Scientist: Which surface does this minibinder cover on its target, the phage head-tail adapter protein from Asticcacaulis?

Colleague: A short helix near the target's N-terminus, the neighbouring strands and a few loop residues, mixing alanines and aromatic rings with lysines and arginines. All structures and outcomes here are computed predictions, untested by experiment.

Scientist: The target sequence is: MNPLKAADLKTPAKIYRLIRTETVYGGSNQAPQYEGTIWGDFQTDVPQESQEFEGETLIRQYAEFTCRSASGIERGGYLKIRGQDWTVLSIDEDQNGTVRVRLGRVH

The starting binder is: NNENEKEQKKILNSMKEYTDELIEEVKEMSPDKLKEFMKDFKSQFSELLKDDNLSPKFKAIIKKIIKETSRKFKKILKKKLKQ

Predicted starting complex, target first:
Amino acid sequence: MNPLKAADLKTPAKIYRLIRTETVYGGSNQAPQYEGTIWGDFQTDVPQESQEFEGETLIRQYAEFTCRSASGIERGGYLKIRGQDWTVLSIDEDQNGTVRVRLGRVH
Amino acid sequence: NNENEKEQKKILNSMKEYTDELIEEVKEMSPDKLKEFMKDFKSQFSELLKDDNLSPKFKAIIKKIIKETSRKFKKILKKKLKQ
């Protein structure tokens, strides 16, 4: 098994979570919270038919981000990559510690 | 604001960790692989340097790190070509 090498992880991604906060009015707001920056391998053109997500008629583009840590990455948050916000759809980590993050965005 | 300053420090720290790791990895690369890696190294950071939340001082620090890292790559490549 070959571990991922930094030289193969060329794309920086800024990690954001959406954090609920309470207002003075007793309601709540969602605000993005920056969790960190991680380098990974960013692949676009992920086939849509290999992953079906009901209720996702608004998502028009899929991608995958492969990295070495899931820290700060959670479903429903987003990664900012090359100036675009990519919603985190799923996170899978294998037995070697390779993390595969499935991403989607609406144009 | 305080959130923006924390973000900049975290970005800088993660970049330093990444570049330090790269320096160790390129020592094990063939000369040809290192030459190929060096062609695109600076472009990896182009989108990071466009971030409006980064102050000019912070961008200058990032550019300095990129330059210093590139110099180390060249030095390592020269050593490999002597072998």
């Amino acid at each position: 098994m070959n571990p991922l090498k930094a030289a193969d992880l060329k794309t920086p991604a800024k990690i954001y979570r959406l954090i609920r906060t309470e207002t003075v009015y007793g309601g709540s707001n969602q605000a993005p919270q920056y969790e960190g920056t991680i380098w990974g391998d960013f692949q676009t053109d992920v086939p849509q038919e290999s992953q079906e997500f009901e209720g996702e008629t608004l998502i028009r583009q899929y991608a995958e981000f492969t990295c070495r840590s899931a820290s700060g990455i959670e479903r429903g948050g987003y990664l900012k990559i090359r100036g675009q916000d990519w919603t985190v759809l799923s996170i899978d980590e294998d037995q070697n510690g390779t993390v595969r993050v499935r991403l989607g965005r609406v144009h | 604001n305080n959130e923006n300053e924390k973000e900049q420090k975290k970005i800088l720290n993660s970049m330093k960790e990444y570049t330090d790791e790269l320096i160790e990895e390129v020592k094990e690369m063939s000369p040809d692989k290192l030459k190929e890696f060096m062609k695109d190294f600076k472009s990896q950071f182009s989108e990071l340097l466009k971030d409006d939340n980064l102050s000019p001082k912070f961008k200058a620090i990032i550019k300095k790190i990129i330059k210093e890292t590139s110099r180390k790559f060249k030095k390592i490549l020269k050593k490999k070509l002597k072998q």

In what direction, if any, would K10Y, F37E and Q44W together move predicted binding?

Colleague: Sharply downward. In the binder's first helix, Tyr10 rests on target Tyr34 as the lysine does. In its second, Glu37 trades packing on target Ala7 and Lys10 for a salt bridge to that lysine, while Trp44 keeps touching the lysine and reaches target Arg82. Binder Asp40 also pairs with target Lys10, but binder Tyr18 loses its hydrogen bond to the target's Leu9 backbone. Perhaps charge pairs cannot replace nonpolar packing, though no single change can be blamed.

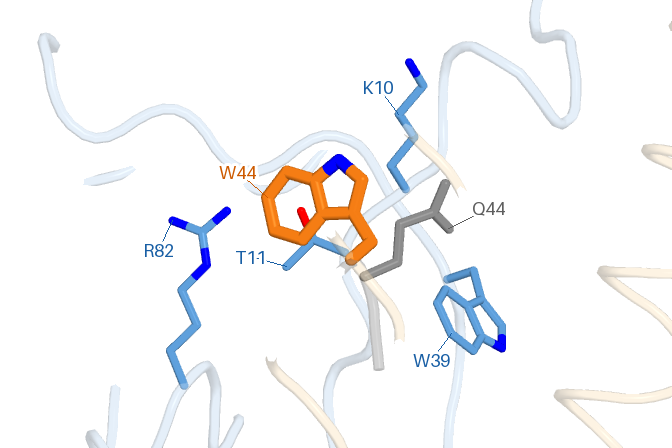
Q44W beside target Lys10, Trp39 and Arg82, with the old side chain gray, the new one orange and target residues blue. These views use one predicted model apiece and draw its polar contacts as dashes; a bond that most other predictions lack is treated as absent in the text.

Scientist: With L22F, E25A and D51R, is the binder predicted to become less sticky?

Colleague: Yes, much less, with no reliable bound arrangement. In the starting design, binder Leu22 covers target Ala6 and Ala7, Glu25 hydrogen-bonds to their backbone, and loop residue Asp51 pairs with target Lys14. The changes add bulk, remove a hydrogen-bonding group and reverse a charge, any of which could hurt.

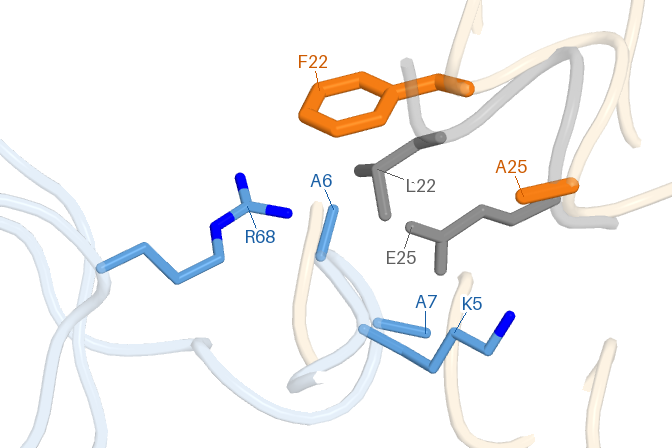
E25A and L22F overlaid on the starting pose, near target Lys5, Ala6, Ala7 and Arg68.

Scientist: Would S14L, E21F and Q44W leave it binding any differently in the model?

Colleague: Yes, far more weakly, and its placement is uncertain. Binder Ser14 originally sits against target Thr37, Glu21 pairs with target Arg68, and Gln44 lies on target Lys10. Three larger, greasier side chains may crowd the interface, and phenylalanine cannot keep the salt bridge.

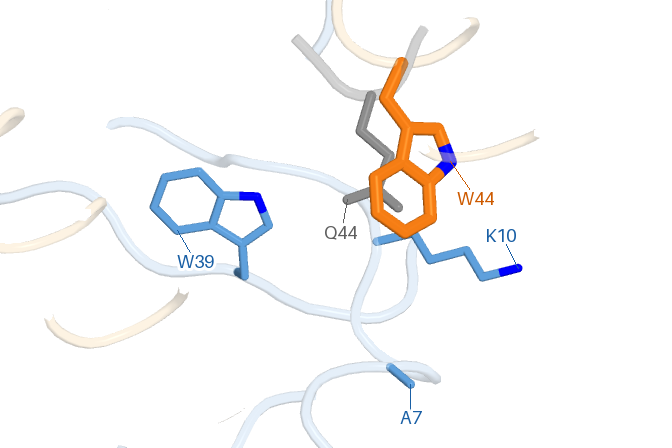
Q44W overlaid on the starting pose, near target Ala7, Lys10 and Trp39.

Scientist: How does L22T alone look for predicted binding?

Colleague: Very poor. No dependable complex emerges. Threonine is shorter, more polar and less suited to a helix than leucine, so it probably makes an inadequate cover for the methyl groups of target Ala6 and Ala7.

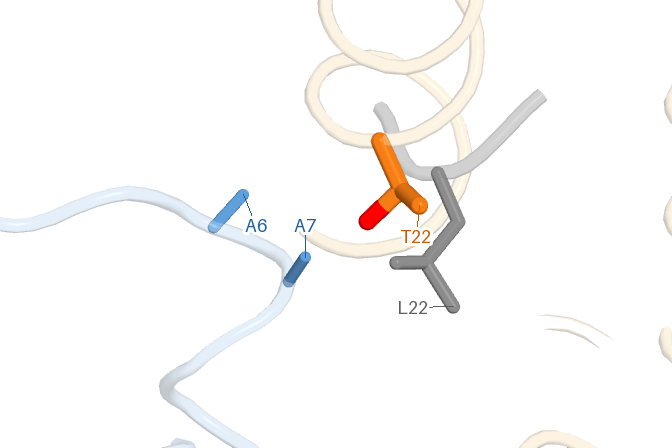
L22T beside target Ala6 and Ala7.

Scientist: Is Q44I expected to outperform the starting design?

Colleague: Yes, and it becomes the current lead. Binder Ile44 keeps the glutamine's contact with target Lys10 and adds target Trp39, although binder Met15 eases off that ring. A nonpolar side chain plausibly suits the lysine's hydrocarbon stem and the tryptophan beside it.

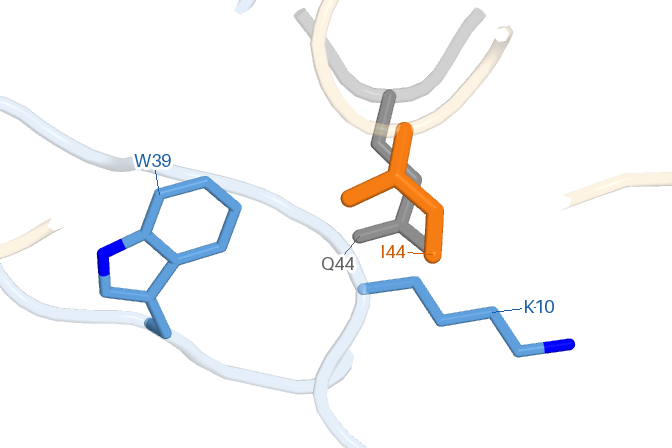
Q44I beside target Lys10 and Trp39.

Scientist: Is L22I a predicted upgrade on that?

Colleague: More of a sidegrade, so Leu22 stays. Isoleucine still touches target Ala6 but lets go of Ala7. Set beside the threonine result, this suggests that leucine's size and greasiness matter more than its exact shape.

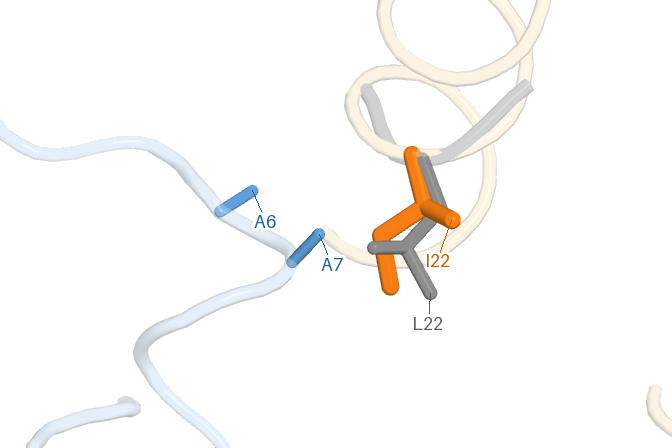
L22I beside target Ala6 and Ala7.

Scientist: Which way would E7M, M15V and N53E move modelled binding?

Colleague: Upward, and all three join Q44I in the current lead. Binder Met7 keeps the packing on target Tyr34 but gives up the glutamate's salt bridge to target Lys14. In the binder's loop, Glu53 forms a bridge to that lysine, which the asparagine only grazes. Binder Val15, like the methionine, hardly reaches target Trp39, and binder Ser14 loses hydrogen bonds to that ring and the target's Thr37 backbone. Putting a nonpolar group on the tyrosine while the loop supplies the charge may help, but this step cannot apportion credit.

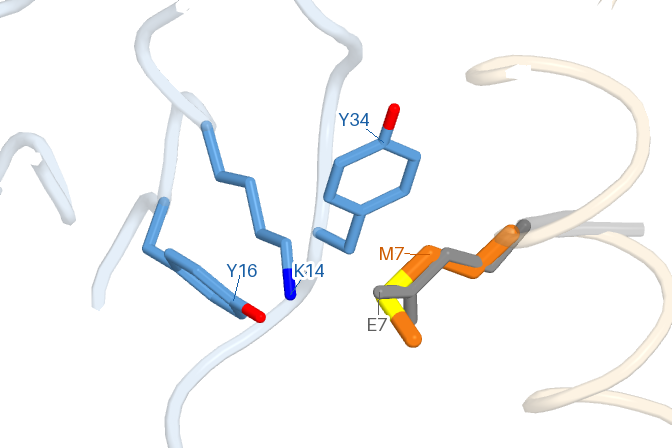
E7M beside target Lys14, Tyr16 and Tyr34.

Scientist: Do E21Q, E25W and F37P make the binder less sticky in the prediction?

Colleague: Yes, drastically, leaving no trustworthy pose. Binder Gln21 lacks the charge that pairs with target Arg68, and Trp25 lacks the carboxylate that meets the target's Ala6 and Ala7 backbone. Proline removes the ring lying on target Ala7 and Lys10 and may kink the binder's second helix. Their separate effects are unknown.

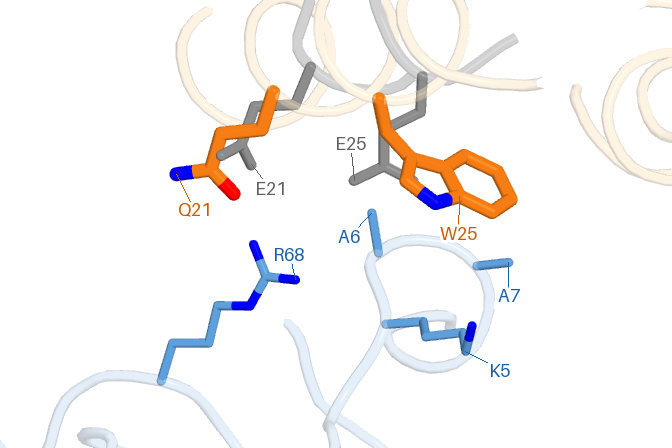
E25W and E21Q near target Lys5, Ala6, Ala7 and Arg68.

Scientist: Would I44F bind any differently from the current lead?

Colleague: Essentially no differently, as modelled, so Ile44 remains. Phenylalanine stays on target Lys10 but leaves Trp39. Meanwhile binder Ser14 regains its hydrogen bonds and binder Leu48 meets target Pro12, which may compensate. Direct packing from position 44 onto the tryptophan appears dispensable.

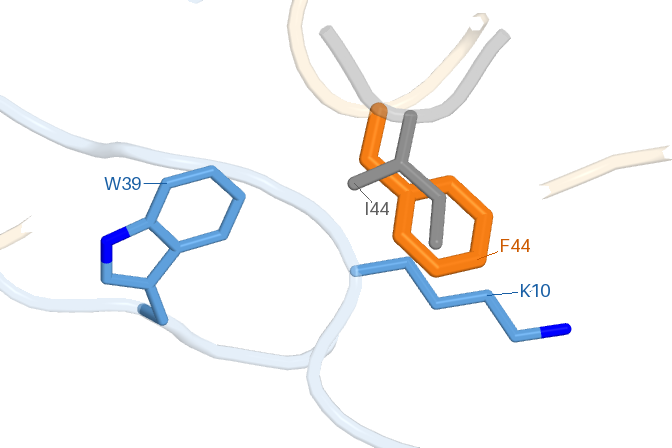
I44F beside target Lys10 and Trp39.

Scientist: How do Y18N, E25K and E53R look in the predictions?

Colleague: Very poor, with no convincing docked structure. In the current lead, binder Tyr18 packs on target Ala6, Leu9 and Trp39 and hydrogen-bonds to the backbone of the first two. Asparagine is probably too short for that. The other changes put positive charges where glutamates face target Lys5 and Lys14, so repulsion could contribute too.

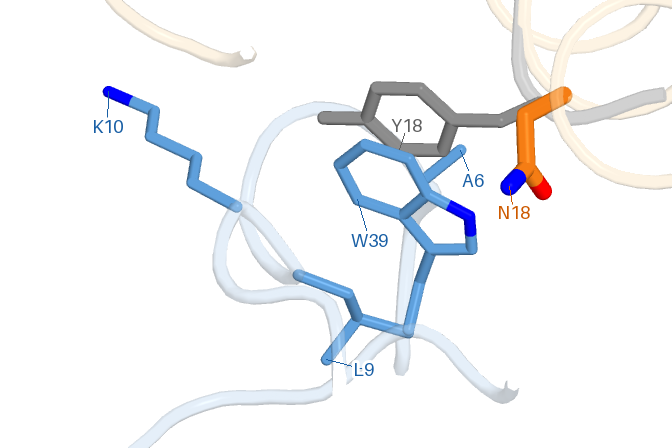
Y18N overlaid on the current lead's pose, near target Ala6, Leu9, Lys10 and Trp39.

Scientist: Does L22F by itself outperform the current lead in the model?

Colleague: No, it underperforms badly. Phenylalanine touches target Ala6 and Ala7 just as leucine does, so the contacts don't explain the drop. The rigid ring may be too bulky for a spot that accepts leucine and isoleucine.

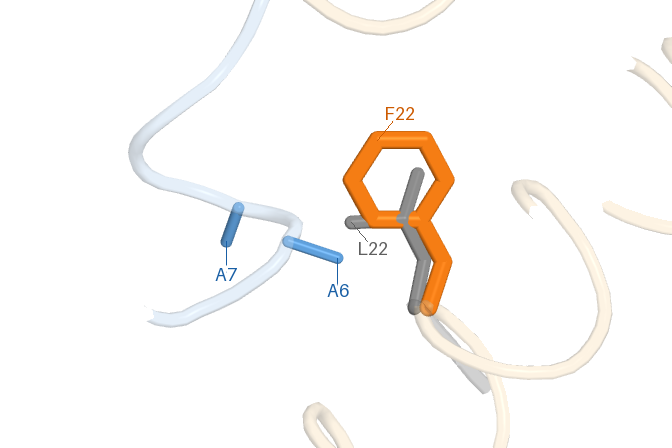
L22F beside target Ala6 and Ala7.

Scientist: Is E47Y a predicted upgrade?

Colleague: No, a sidegrade, and it is not kept. From the binder's second helix, tyrosine lies against target Arg82 as glutamate does, suggesting that this contact needs no negative charge. Binder Ser14 hydrogen-bonds to target Trp39 and binder Leu48 packs on target Pro12 and Trp39, without evident benefit.

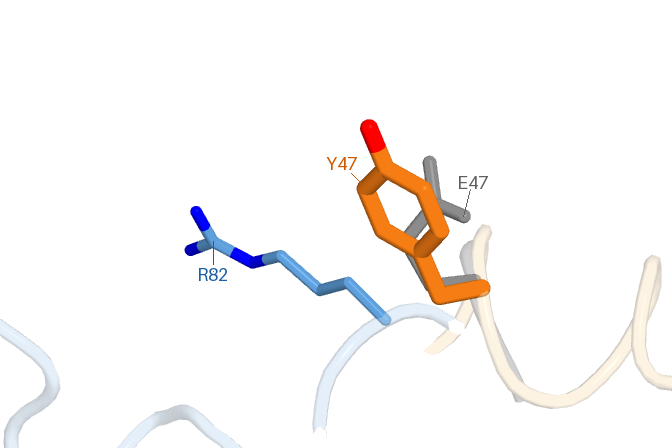
E47Y beside target Arg82.

Scientist: Where would K10H, E21D and E47M take computed binding?

Colleague: It stays put, as does the current lead. Binder His10 and Met47 preserve the contacts with target Tyr34 and Arg82. Binder Asp21 is shorter than glutamate and loses touch with target Ala6, yet still pairs with Arg68, and binder Ser14 bonds to target Trp39. Keeping the main partners may be enough.

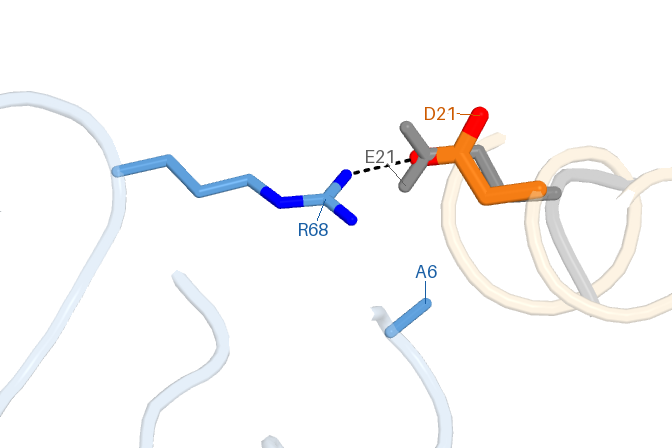
E21D beside target Ala6 and Arg68.

Scientist: With S14A, I44R and E47D, is the binder expected to be less sticky?

Colleague: No, about equally sticky, and none is carried forward. Binder Ala14 still touches target Thr37, and Asp47 adds a salt bridge to target Arg82. Binder Arg44 swaps packing on target Trp39 for a backbone hydrogen bond to it, and also touches target Ala7 and bonds to its backbone. Its long stem lies on target Lys10, though that brings like charges together. Binder Val15 and Leu48 gain packing, while Tyr18 loses part of its hold. These gains and losses may cancel.

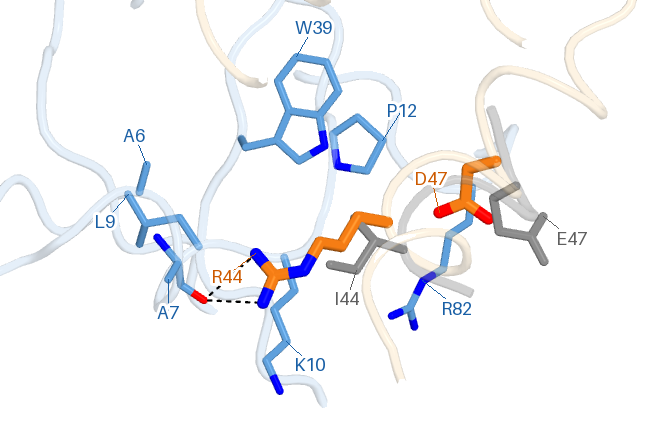
I44R and E47D near target Ala7, Lys10, Trp39 and Arg82.

Scientist: Would E25Y alone change predicted binding?

Colleague: Yes, it weakens it, so Glu25 stays. Tyrosine packs on target Lys5, Ala6 and Ala7 but forfeits the glutamate's backbone hydrogen bonds. Binder Tyr18 also slips off target Ala6, and binder Phe37 off Ala7, despite gains around target Trp39. A carboxylate probably suits the exposed backbone NH groups at the start of this short helix in a way a ring cannot.

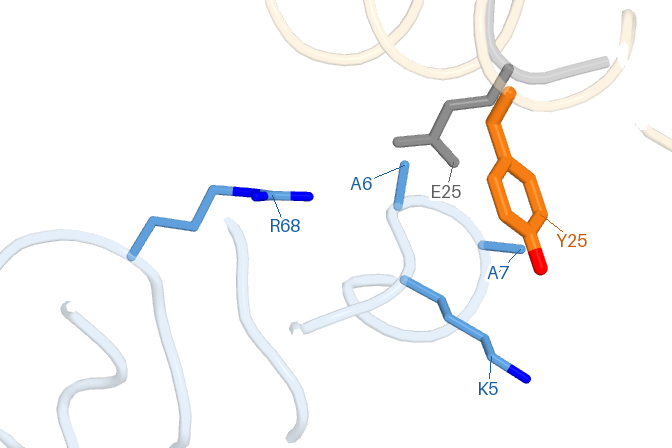
E25Y near target Lys5, Ala6, Ala7 and Arg68.

Scientist: How does E47D look on its own?

Colleague: Unremarkable, with predicted binding about unchanged, so Glu47 stays. Aspartate keeps the contact with target Arg82 and adds a salt bridge, while binder Ser14 and Leu48 engage target Trp39. Water may compete for such a charge pair, leaving little net gain.

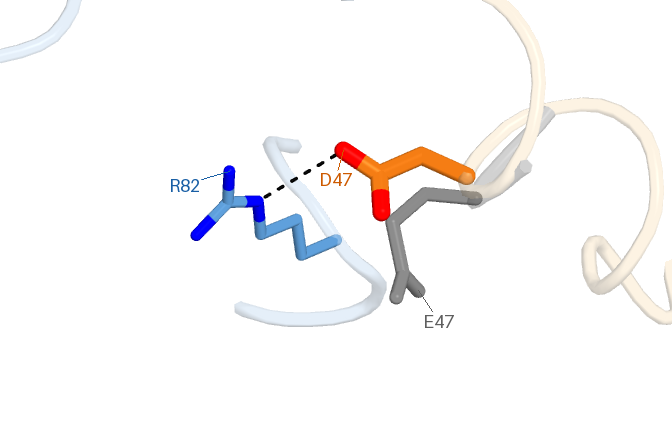
E47D beside target Arg82.

Scientist: Which design comes out best overall?

Colleague: The one carrying E7M, M15V, Q44I and N53E. It is predicted to bind far better than the start, with a confidently modelled interface.

Its sequence is: NNENEKMQKKILNSVKEYTDELIEEVKEMSPDKLKEFMKDFKSIFSELLKDDELSPKFKAIIKKIIKETSRKFKKILKKKLKQ

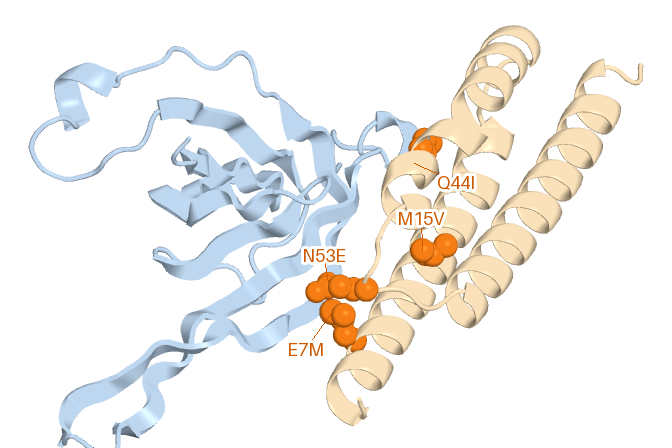
The final complex, with the target pale blue, the binder pale orange and side chains that differ from the start as orange spheres.

Scientist: So what does this target want from a binder?

Colleague: Above all, the predictions favor a close fit around target Ala6 and Ala7: leucine or isoleucine at binder position 22, and glutamate at 25 to meet the backbone. Binder Tyr18 and Phe37 flank that spot and look worth keeping, although they are only changed alongside other residues.

Around target Lys10 and Trp39, they favor isoleucine or phenylalanine at binder position 44, next to Phe45, with arginine tolerated in one combination. The best design also places methionine on target Tyr34, an acid at binder position 21 for target Arg68, and acids at 51 and 53 for target Lys14. Binder position 47 accepts varied side chains, and an added salt bridge there brings no clear gain.

The predictions argue against threonine or phenylalanine at binder position 22 and tyrosine at 25. Less certainly, since the evidence comes from combined changes, they discourage tryptophan at 44, proline in the second helix and positive charges in place of the acids facing the target's lysines.